# Mutating a minibinder against MntR

The target was a Bacillota protein annotated as the transcriptional regulator MntR, and the sequence used may cover only one domain. The site was a largely helical surface with adjoining loops, where the 70-residue starting binder made contact through its first and second helices.

Target sequence: MWILLSPSLEDYLEEIYRFHTSLGVVRVTDISHKLNVSLPSVTKAMRKLKALNYITYQKYGHIALTATGNETGKFLVRRNQIIQEFLLMLQANCNIAAEAEAIEHYLSKSTIGSFQALVVFMRKNPDVYQQFYAFLESCQMLDS

Starting binder: SMTPQEEWLNRAARELLEYQIAYIRRLLDQGRGDEVARAFDRLARLADRNMSPEDAAEYKARLEALRRRL

The predicted pose of the binder on its target:
């Protein structure tokens, strides 16, 4: 059963998944440093994620993803990457990682799917992509 | 020193820049430099904001060399 997570809890679950896949171990202190939040805040978030059946959390610092937590975390990481690919495709004049983080919680799955489809379409149609950037070259508002 | 996420974005940005540099070079070879005149600053800013300092410097130098052909 899938429950809508708050933006804050999504960020925690996403980072749990990233540490799990990159390091094989999930440490509260690593989450605290990465998200720039206090250890008590991390502990509170872990209790909520455990109650919602996304993780198992033990007093001795063990954090493990449940099957639901693993699947949701995988989606959250992929969502972030799709938004970054979309912003790169647009050649947006921004810090792409920061903008993806700022907006990702508020986009529907349908919108994320459309971003991905457009990115894939343009990769498969380089002549169309070049026509798009020829149009951008003519548009002065994008260069301000 | 880069995180895996930063490495991923850096690689994705390199792919885009390589593609766009090839496009710019092709148009310059055809005498169509005016069609890409604004691309140089846009791509340089993208590199500065989304790549390591070392990679950004490499691409900015390559972009500047191409800009001189305008």
């Amino acid at each position: 059963m899938w429950i809508l997570l708050s933006p804050s809890l999504e960020d925690y679950l996403e980072e749990i998944y990233r540490f799990h896949t990159s390091l094989g171990v999930v440490r509260v202190t690593d989450i605290s440093h990465k998200l720039n939040v206090s250890l008590p805040s991390v502990t509170k978030a872990m209790r909520k994620l455990k109650a919602l059946n996304y993780i198992t959390y033990q007093k001795y610092g063990h954090i493990a993803l449940t099957a639901t937590g693993n699947e949701t975390g995988k989606f959250l990481v992929r969502r972030n990457q799709i938004i970054q690919e979309f912003l790169l495709m647009l050649q947006a004049n921004c810090n792409i990682a920061a903008e993806a983080e700022a907006i990702e919680h508020y986009l529907s799955k349908s919108t994320i799917g459309s971003f991905q489809a457009l990115v894939v379409f343009m990769r498969k149609n380089p002549d169309v992509y070049q026509q798009f950037y020829a149009f951008l070259e003519s548009c002065q508002m994008l260069d301000s | 020193s880069m995180t895996p996420q930063e490495e991923w974005l850096n690689r994705a940005a390199r792919e885009l820049l390589e593609y766009q540099i090839a496009y710019i070079r092709r148009l310059l070879d055809q005498g169509r430099g005016d069609e890409v005149a604004r691309a140089f600053d846009r791509l340089a800013r993208l590199a500065d904001r989304n790549m390591s300092p070392e990679d950004a410097a490499e691409y900015k130098a390559r972009l500047e060399a191409l800009r001189r052909r305008l």

All structures and outcomes here came from a model's predictions of the interface, and none was confirmed by experiment. Each mutant was made from, and compared with, the best design up to that point, called the baseline. Mutations always refer to the binder.

## Q20→D

Q20, in helix 1, only grazed target Q91 and Y129. Computed binding went down sharply with aspartate, and the mutant had no reliable pose. A short, charged side chain may have been hard to accommodate at a partly covered position.

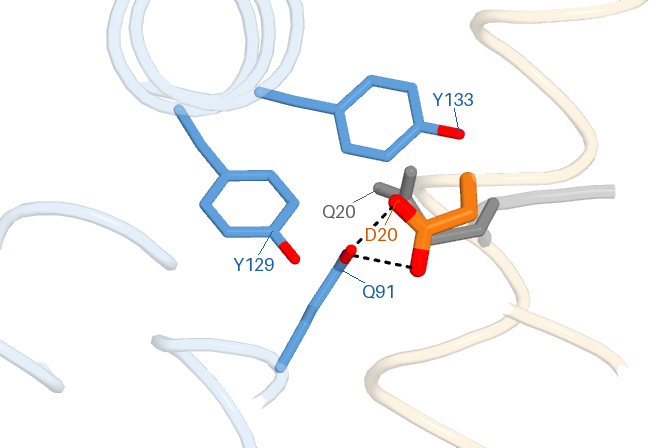
Q20→D beside target Q91, Y129 and Y133, with the old side chain gray, the new one orange and target residues blue. Throughout, dashed lines are the polar contacts of just the one model drawn; a bond that most other predictions lack is treated as absent in the text.

## L16→F + R42→I + L46→M

L16 in helix 1 packed against target L88 and Y129. In helix 2, R42 hydrogen-bonded to target Q91, lay against Y133 and formed a salt bridge with D143, while L46 rested on target Q91.

Computed binding went down. In a shifted pose, F16 met target M89, R123 and Y129, and M46 reached target L88 as well as Q91. I42 kept target Y133 and bonded to Q91 through its own backbone, but could not form the salt bridge. That loss or the shift may have outweighed the new packing.

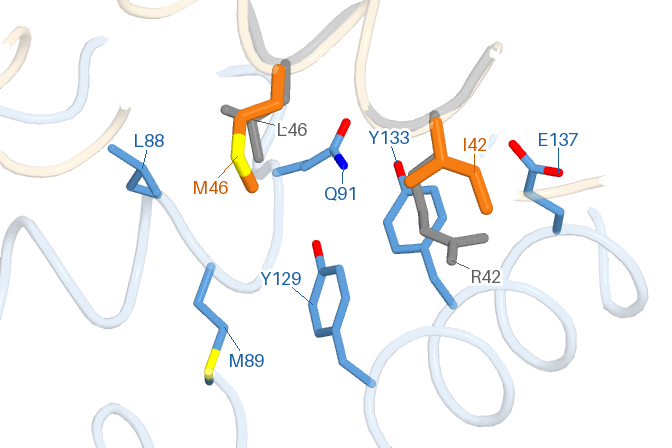
R42→I and L46→M near target L88, Q91 and Y133, with the old binder laid onto the new pose.

## Y19→M

Y19, in helix 1, packed against target P126 and Y129 and hydrogen-bonded to Q130 and the P126 backbone. Computed binding stayed about level. Methionine kept the packing, added target R123 and gave up the hydrogen bonds, which suggested that the tyrosine hydroxyl was dispensable here. The baseline kept Y19.

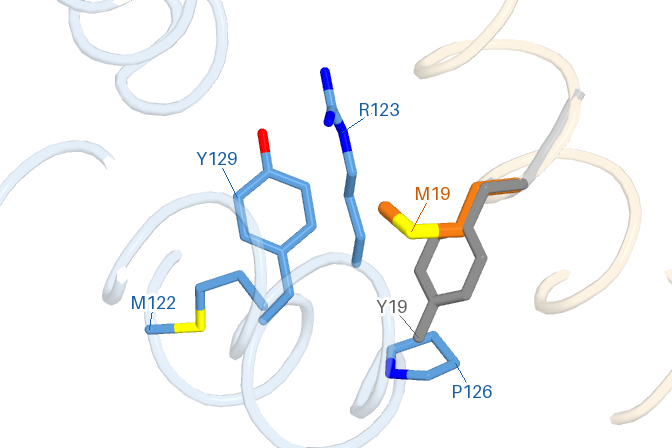
Y19→M near target R123, P126 and Y129, with the old binder laid onto the new pose.

## E35→V + R49→D + N50→Q

These positions lay in helix 2. E35 brushed target E137, R49 hydrogen-bonded to target N93 and lay along N93 and C94, and N50 bonded to the backbone of target C94 and I96 while packing on I96.

The mutant's computed binding went far down, with no dependable pose. Shortening residue 49 and lengthening residue 50 could both have spoiled the fit to this target loop, though no mutation was isolated.

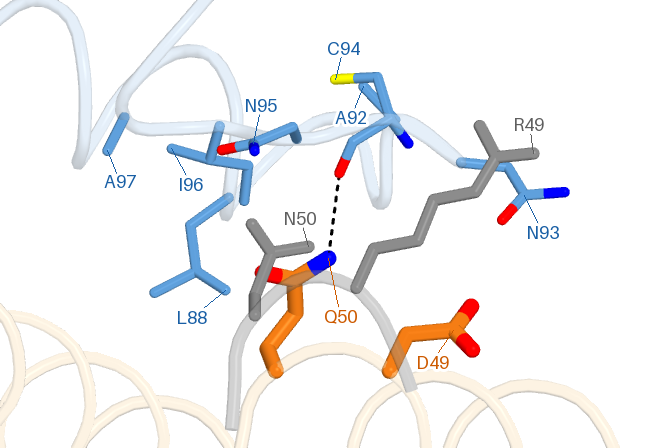
N50→Q and R49→D beside target N93, C94 and I96.

## W8→M + R38→H + R45→T

W8 in helix 1 covered target Q81, Q84 and E85. In helix 2, R38 hydrogen-bonded with target E137 and packed against E137 and Q140, while R45 had only slight contact with target N93 and D143.

Computed binding went down, and the pose moved. M8 held target Q81 and Q84 but lost E85, and H38 and T45 hardly reached the target. Losing either the broad ring or the long reach of R38 could have been responsible.

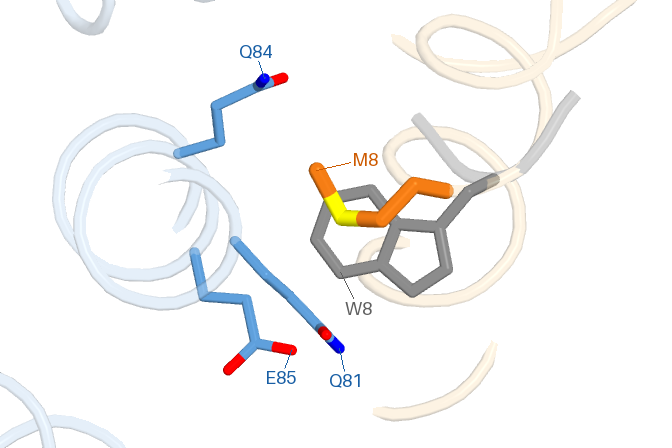
W8→M against target Q81, Q84 and E85.

## A13→Y + R38→Y

A13, in helix 1, just reached target L88, and R38 lay against target E137 and Q140. With both changed to tyrosine, computed binding went down steeply and no trustworthy pose emerged. Position 13 may have had little tolerance for anything but alanine, and residue 38 lost its positive charge beside an acidic target residue.

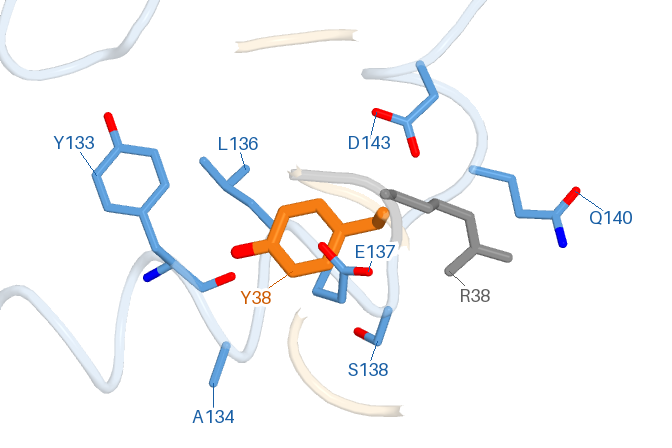
R38→Y near target E137, Q140 and D143, with the mutant laid onto the earlier pose.

## W8→F

The W8 ring lay across target Q81, Q84 and E85. Phenylalanine left computed binding essentially unchanged. It kept target Q81 and E85 but lost Q84, so a smaller aromatic ring seemed adequate in this design. W8 stayed in the baseline.

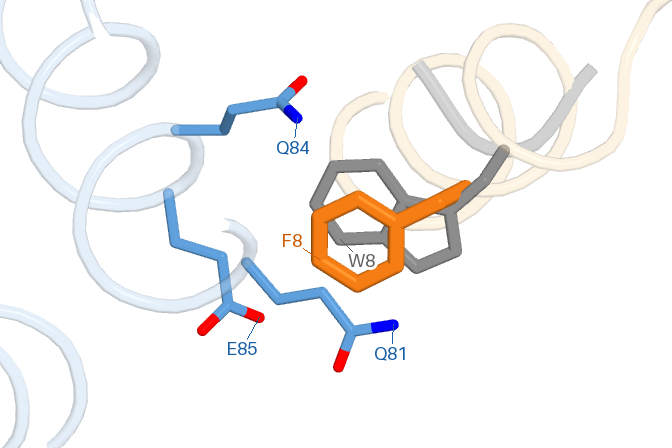
W8→F against target Q81, Q84 and E85.

## E35→N

E35 sat at the fringe of the interface, in slight contact with target E137. Computed binding went up, and this mutant became the baseline. N35 was no more engaged with target E137 than the glutamate had been, so the likely benefit was relief of repulsion between neighboring negative charges.

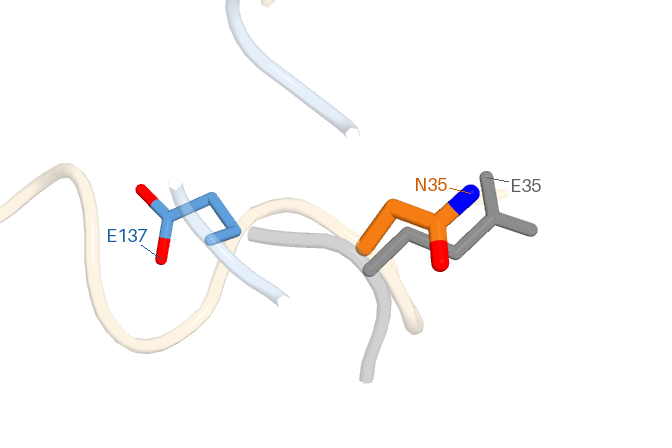
E35→N beside target E137.

## L9→K + A12→K

In helix 1, L9 packed against the hydrophobic target residues L88 and I96, and A12 grazed target L88. A large loss followed, with computed binding going well down.

The pose shifted, leaving K9 on target I96 without L88, and K12 against target E85. Binder N50 also lost its hydrogen bonds to the target backbone at C94 and I96. Placing the charge of K9 on a hydrophobic patch was a plausible cause, but K12 may have contributed.

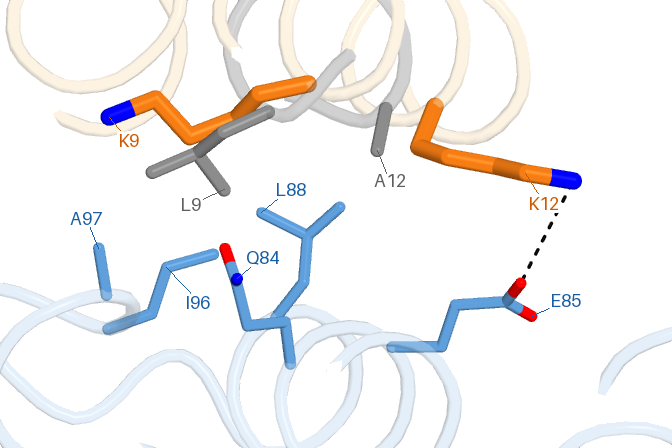
L9→K and A12→K near target E85, L88 and I96.

## Q20→D on the N35 baseline

In this baseline, Q20 hydrogen-bonded to target Q91. Computed binding again went far down, and the model could not place the binder with confidence. Together, the two aspartate mutants suggested that this position suited a longer, neutral amide, whether or not it formed that hydrogen bond.

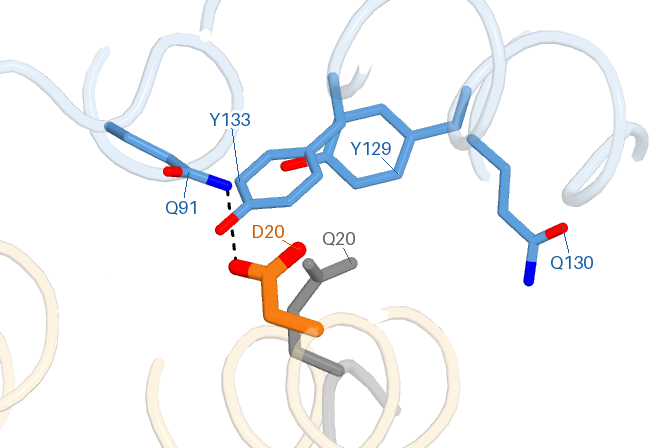
Q20→D near target Q91, Y129, Q130 and Y133.

## L16→Y + Y23→R

Along helix 1, L16 packed against target L88 and Y23 against target Q130. Computed binding went up, and both mutations were carried forward.

Y16 packed among target L88, Q91 and Y133, hydrogen-bonding to Q91, Y133 and the L88 backbone. R23 bonded to target Q130, lay against Q130 and Y133, and formed a salt bridge with E137. Either could explain the gain: tyrosine offered both a ring and a hydroxyl to a partly polar pocket, and arginine complemented a nearby negative charge.

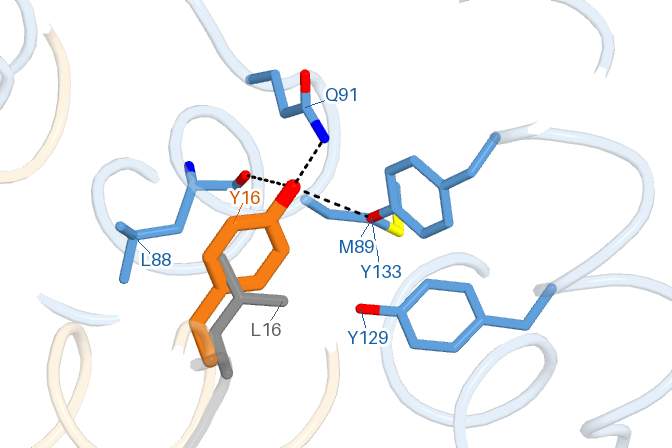
L16→Y among target L88, M89, Q91, Y129 and Y133.

## Y16→K

Y16 packed against and hydrogen-bonded with target L88, Q91 and Y133. Lysine sent computed binding down by a wide margin. K16 retained only the packing on target L88 and brought its positive charge close to target R123. Lost ring contacts, lost hydrogen bonds and repulsion probably all played a part.

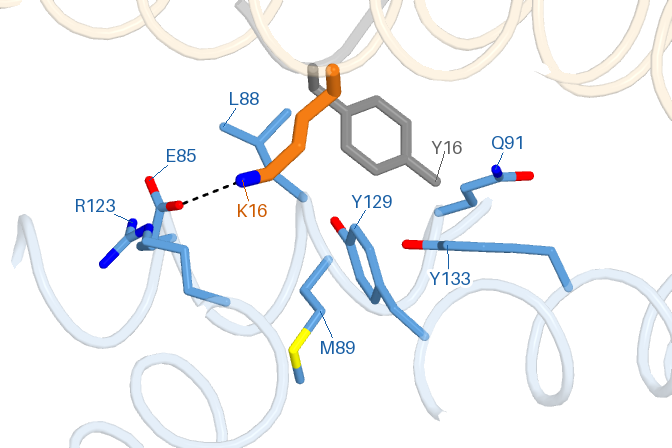
Y16→K near target L88, Q91, R123 and Y133.

## A13→P + N35→A + R42→Y

A13 lightly touched target L88, and N35 now packed against target E137 and S138. R42 bonded to the target backbone at L136 and C139 and paired with D143.

Computed binding went down heavily, leaving no credible pose. Proline may have disrupted helix 1, while the other mutations removed an amide and a positive charge from the interface. Their separate costs were unknown.

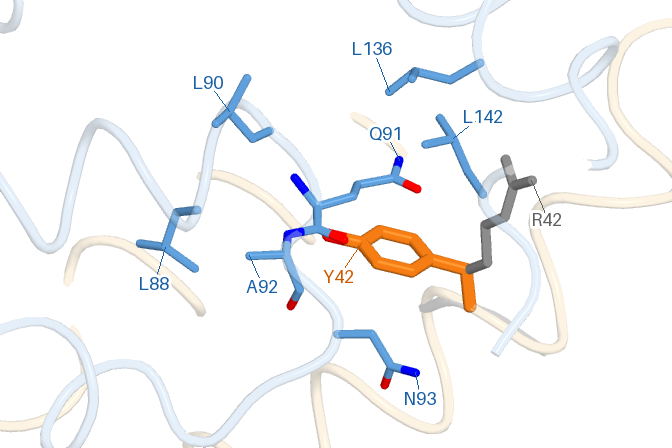
R42→Y near target Q91, N93 and L136, with the mutant laid onto the earlier pose.

## A13→S + L27→H + R38→L

In helix 1, A13 and L27 made only glancing contact with target L88 and Q130, respectively. R38 hydrogen-bonded to the target backbone at E137 and S138 and packed against Q140.

For this mutant, computed binding went far down and the pose was unresolved. A leucine side chain could not supply the hydrogen bonds of R38, and the more polar residues at 13 and 27 may have unsettled the binder's own packing.

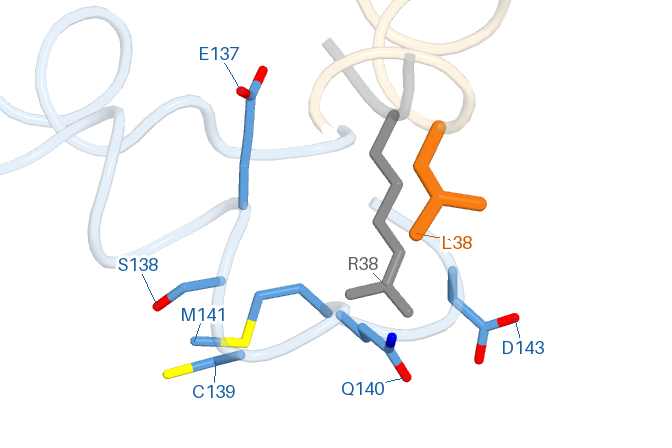
R38→L beside target E137, S138 and Q140.

## A12→K

A12 was only just in contact with target L88. With lysine as the sole change, computed binding went down sharply and no reliable pose was found. The slight contact made by alanine did not explain so large an effect.

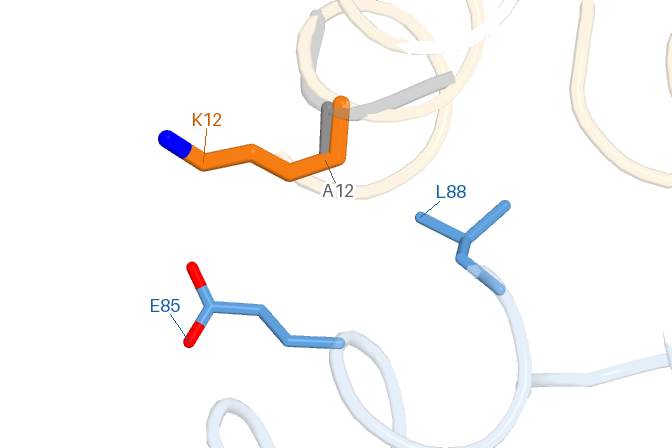
A12→K near target E85 and L88, with the mutant laid onto the earlier pose.

## Q5→N + W8→F

Near the start of helix 1, Q5 packed against target R18, and W8 against target Q81, Q84 and E85. Computed binding went a long way down, without a dependable pose. The earlier neutral result for W8→F cast suspicion on the shorter N5, but the baseline had since changed, and shrinking both residues together may have been what mattered.

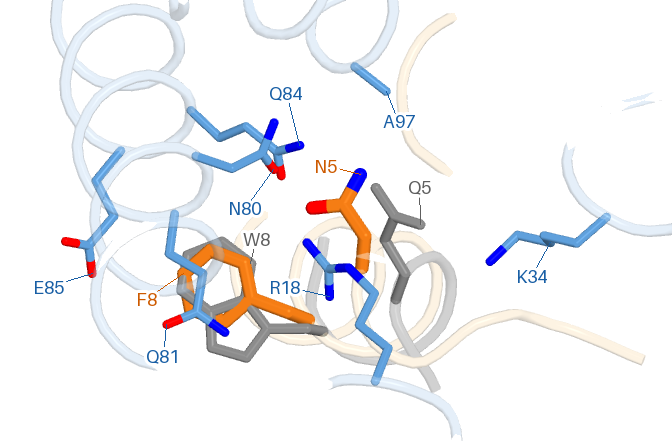
W8→F and Q5→N near target R18, Q81, Q84 and E85, with the mutant laid onto the earlier pose.

## Y16→R + N35→F + L46→I

Y16 occupied the pocket formed by target L88, Q91 and Y133. N35 lay against target E137 and S138, and L46 against target L88.

Computed binding went down steeply, and the binder could not be placed reliably. R16 echoed the earlier lysine, again suggesting that positive charge suited this pocket poorly. The bulk of F35 or the branching of I46 could also have hurt.

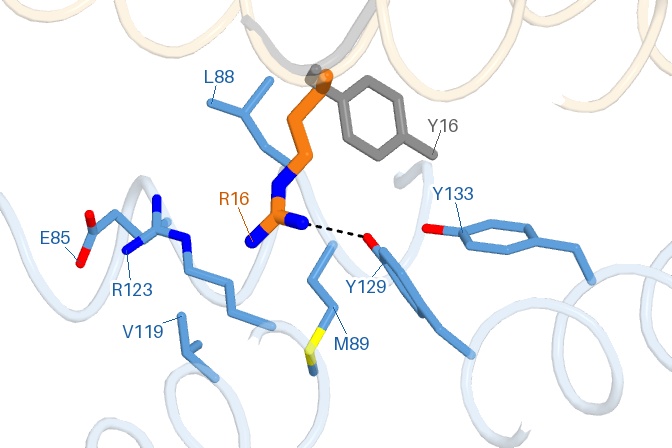
Y16→R near target L88, M89, R123 and Y133.

## L27→M + R38→M

L27 brushed target Q130, while R38 bonded to the target backbone at E137 and S138 and rested on Q140. The methionines brought computed binding down.

M27 remained as peripheral as leucine, but M38 had no stable target contact, and binder N35 lost its packing on target E137. Position 38 was thus the likelier cause, since methionine lacked arginine's charge and hydrogen-bond donors.

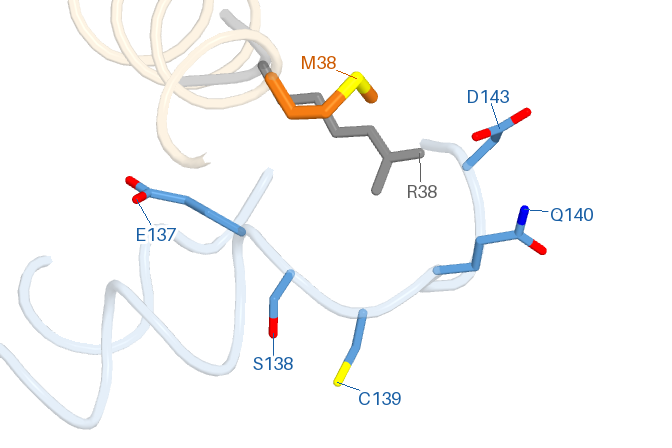
R38→M near target E137, S138, Q140 and D143.

## S1→N + A12→K + R49→K

S1, at the binder's N-terminus, had no stable target contact, and A12 grazed target L88. R49 hydrogen-bonded to the side chain and backbone of target N93 and packed against C94.

Computed binding went up, and all three mutations entered the baseline. K12 formed a salt bridge with target E85, K49 kept a hydrogen bond to target N93 and the packing on C94, and N1 stayed clear of the target. The salt bridge may have helped, but A12→K alone had sharply lowered computed binding from the same baseline. The gain therefore belonged to the combination, and the contacts did not explain the reversal.

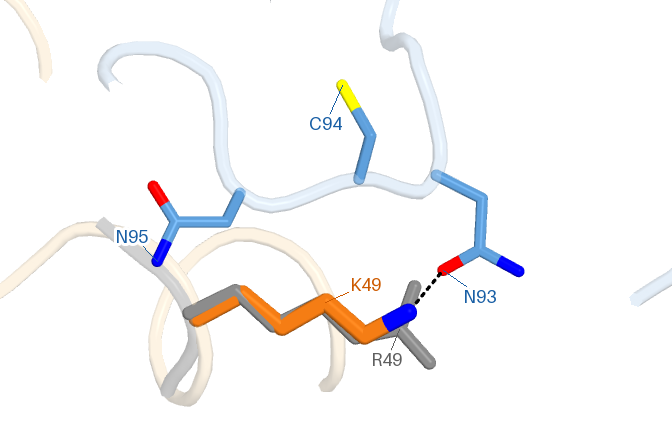
R49→K beside target N93, C94 and N95.

## The final design

That last mutant was the best overall. It carried S1→N + A12→K + L16→Y + Y23→R + E35→N + R49→K, with a confidently predicted interface and computed binding far above the start.

Final binder: NMTPQEEWLNRKAREYLEYQIARIRRLLDQGRGDNVARAFDRLARLADKNMSPEDAAEYKARLEALRRRL

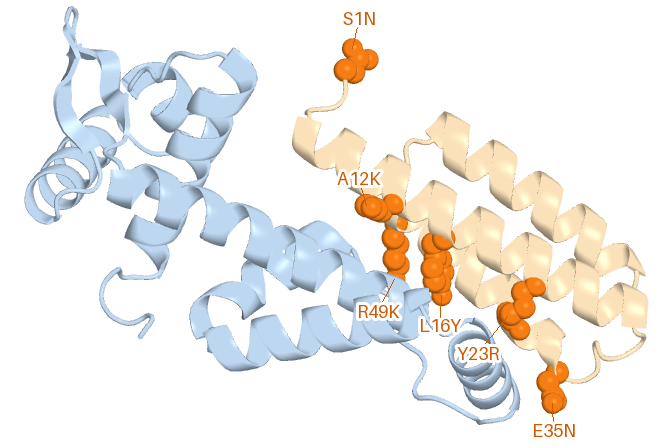
The whole final complex, with the target pale blue, the binder pale orange and side chains that differ from the start shown as orange spheres.

## What the predictions favored at this site

On helix 1, the predictions favored tyrosine at 16, packed among target L88, M89, Q91 and Y133 and hydrogen-bonded to Q91 and Y133. It came paired with arginine at 23, which reached target E137. The best design also kept an aromatic ring at 8 over target Q81, Q84 and E85, leucine at 9 on target I96, and glutamines at 5 and 20. Position 19 accepted tyrosine or methionine in the starting design.

On helix 2, they favored neutral asparagine over glutamate at 35, beside target E137. Every mutant that replaced R38 or R42 lost computed binding, although each carried other changes. L46 covered target L88 and Q91, while a long basic residue at 49 and asparagine at 50 held the target stretch from N93 to I96.

The clearest things to avoid were aspartate at 20 and positive charge at 16. Lysine at 9 and replacements of A13 were suspect, but appeared only in combinations. Lysine at 12 could pair with target E85, yet was favored only alongside S1→N + R49→K.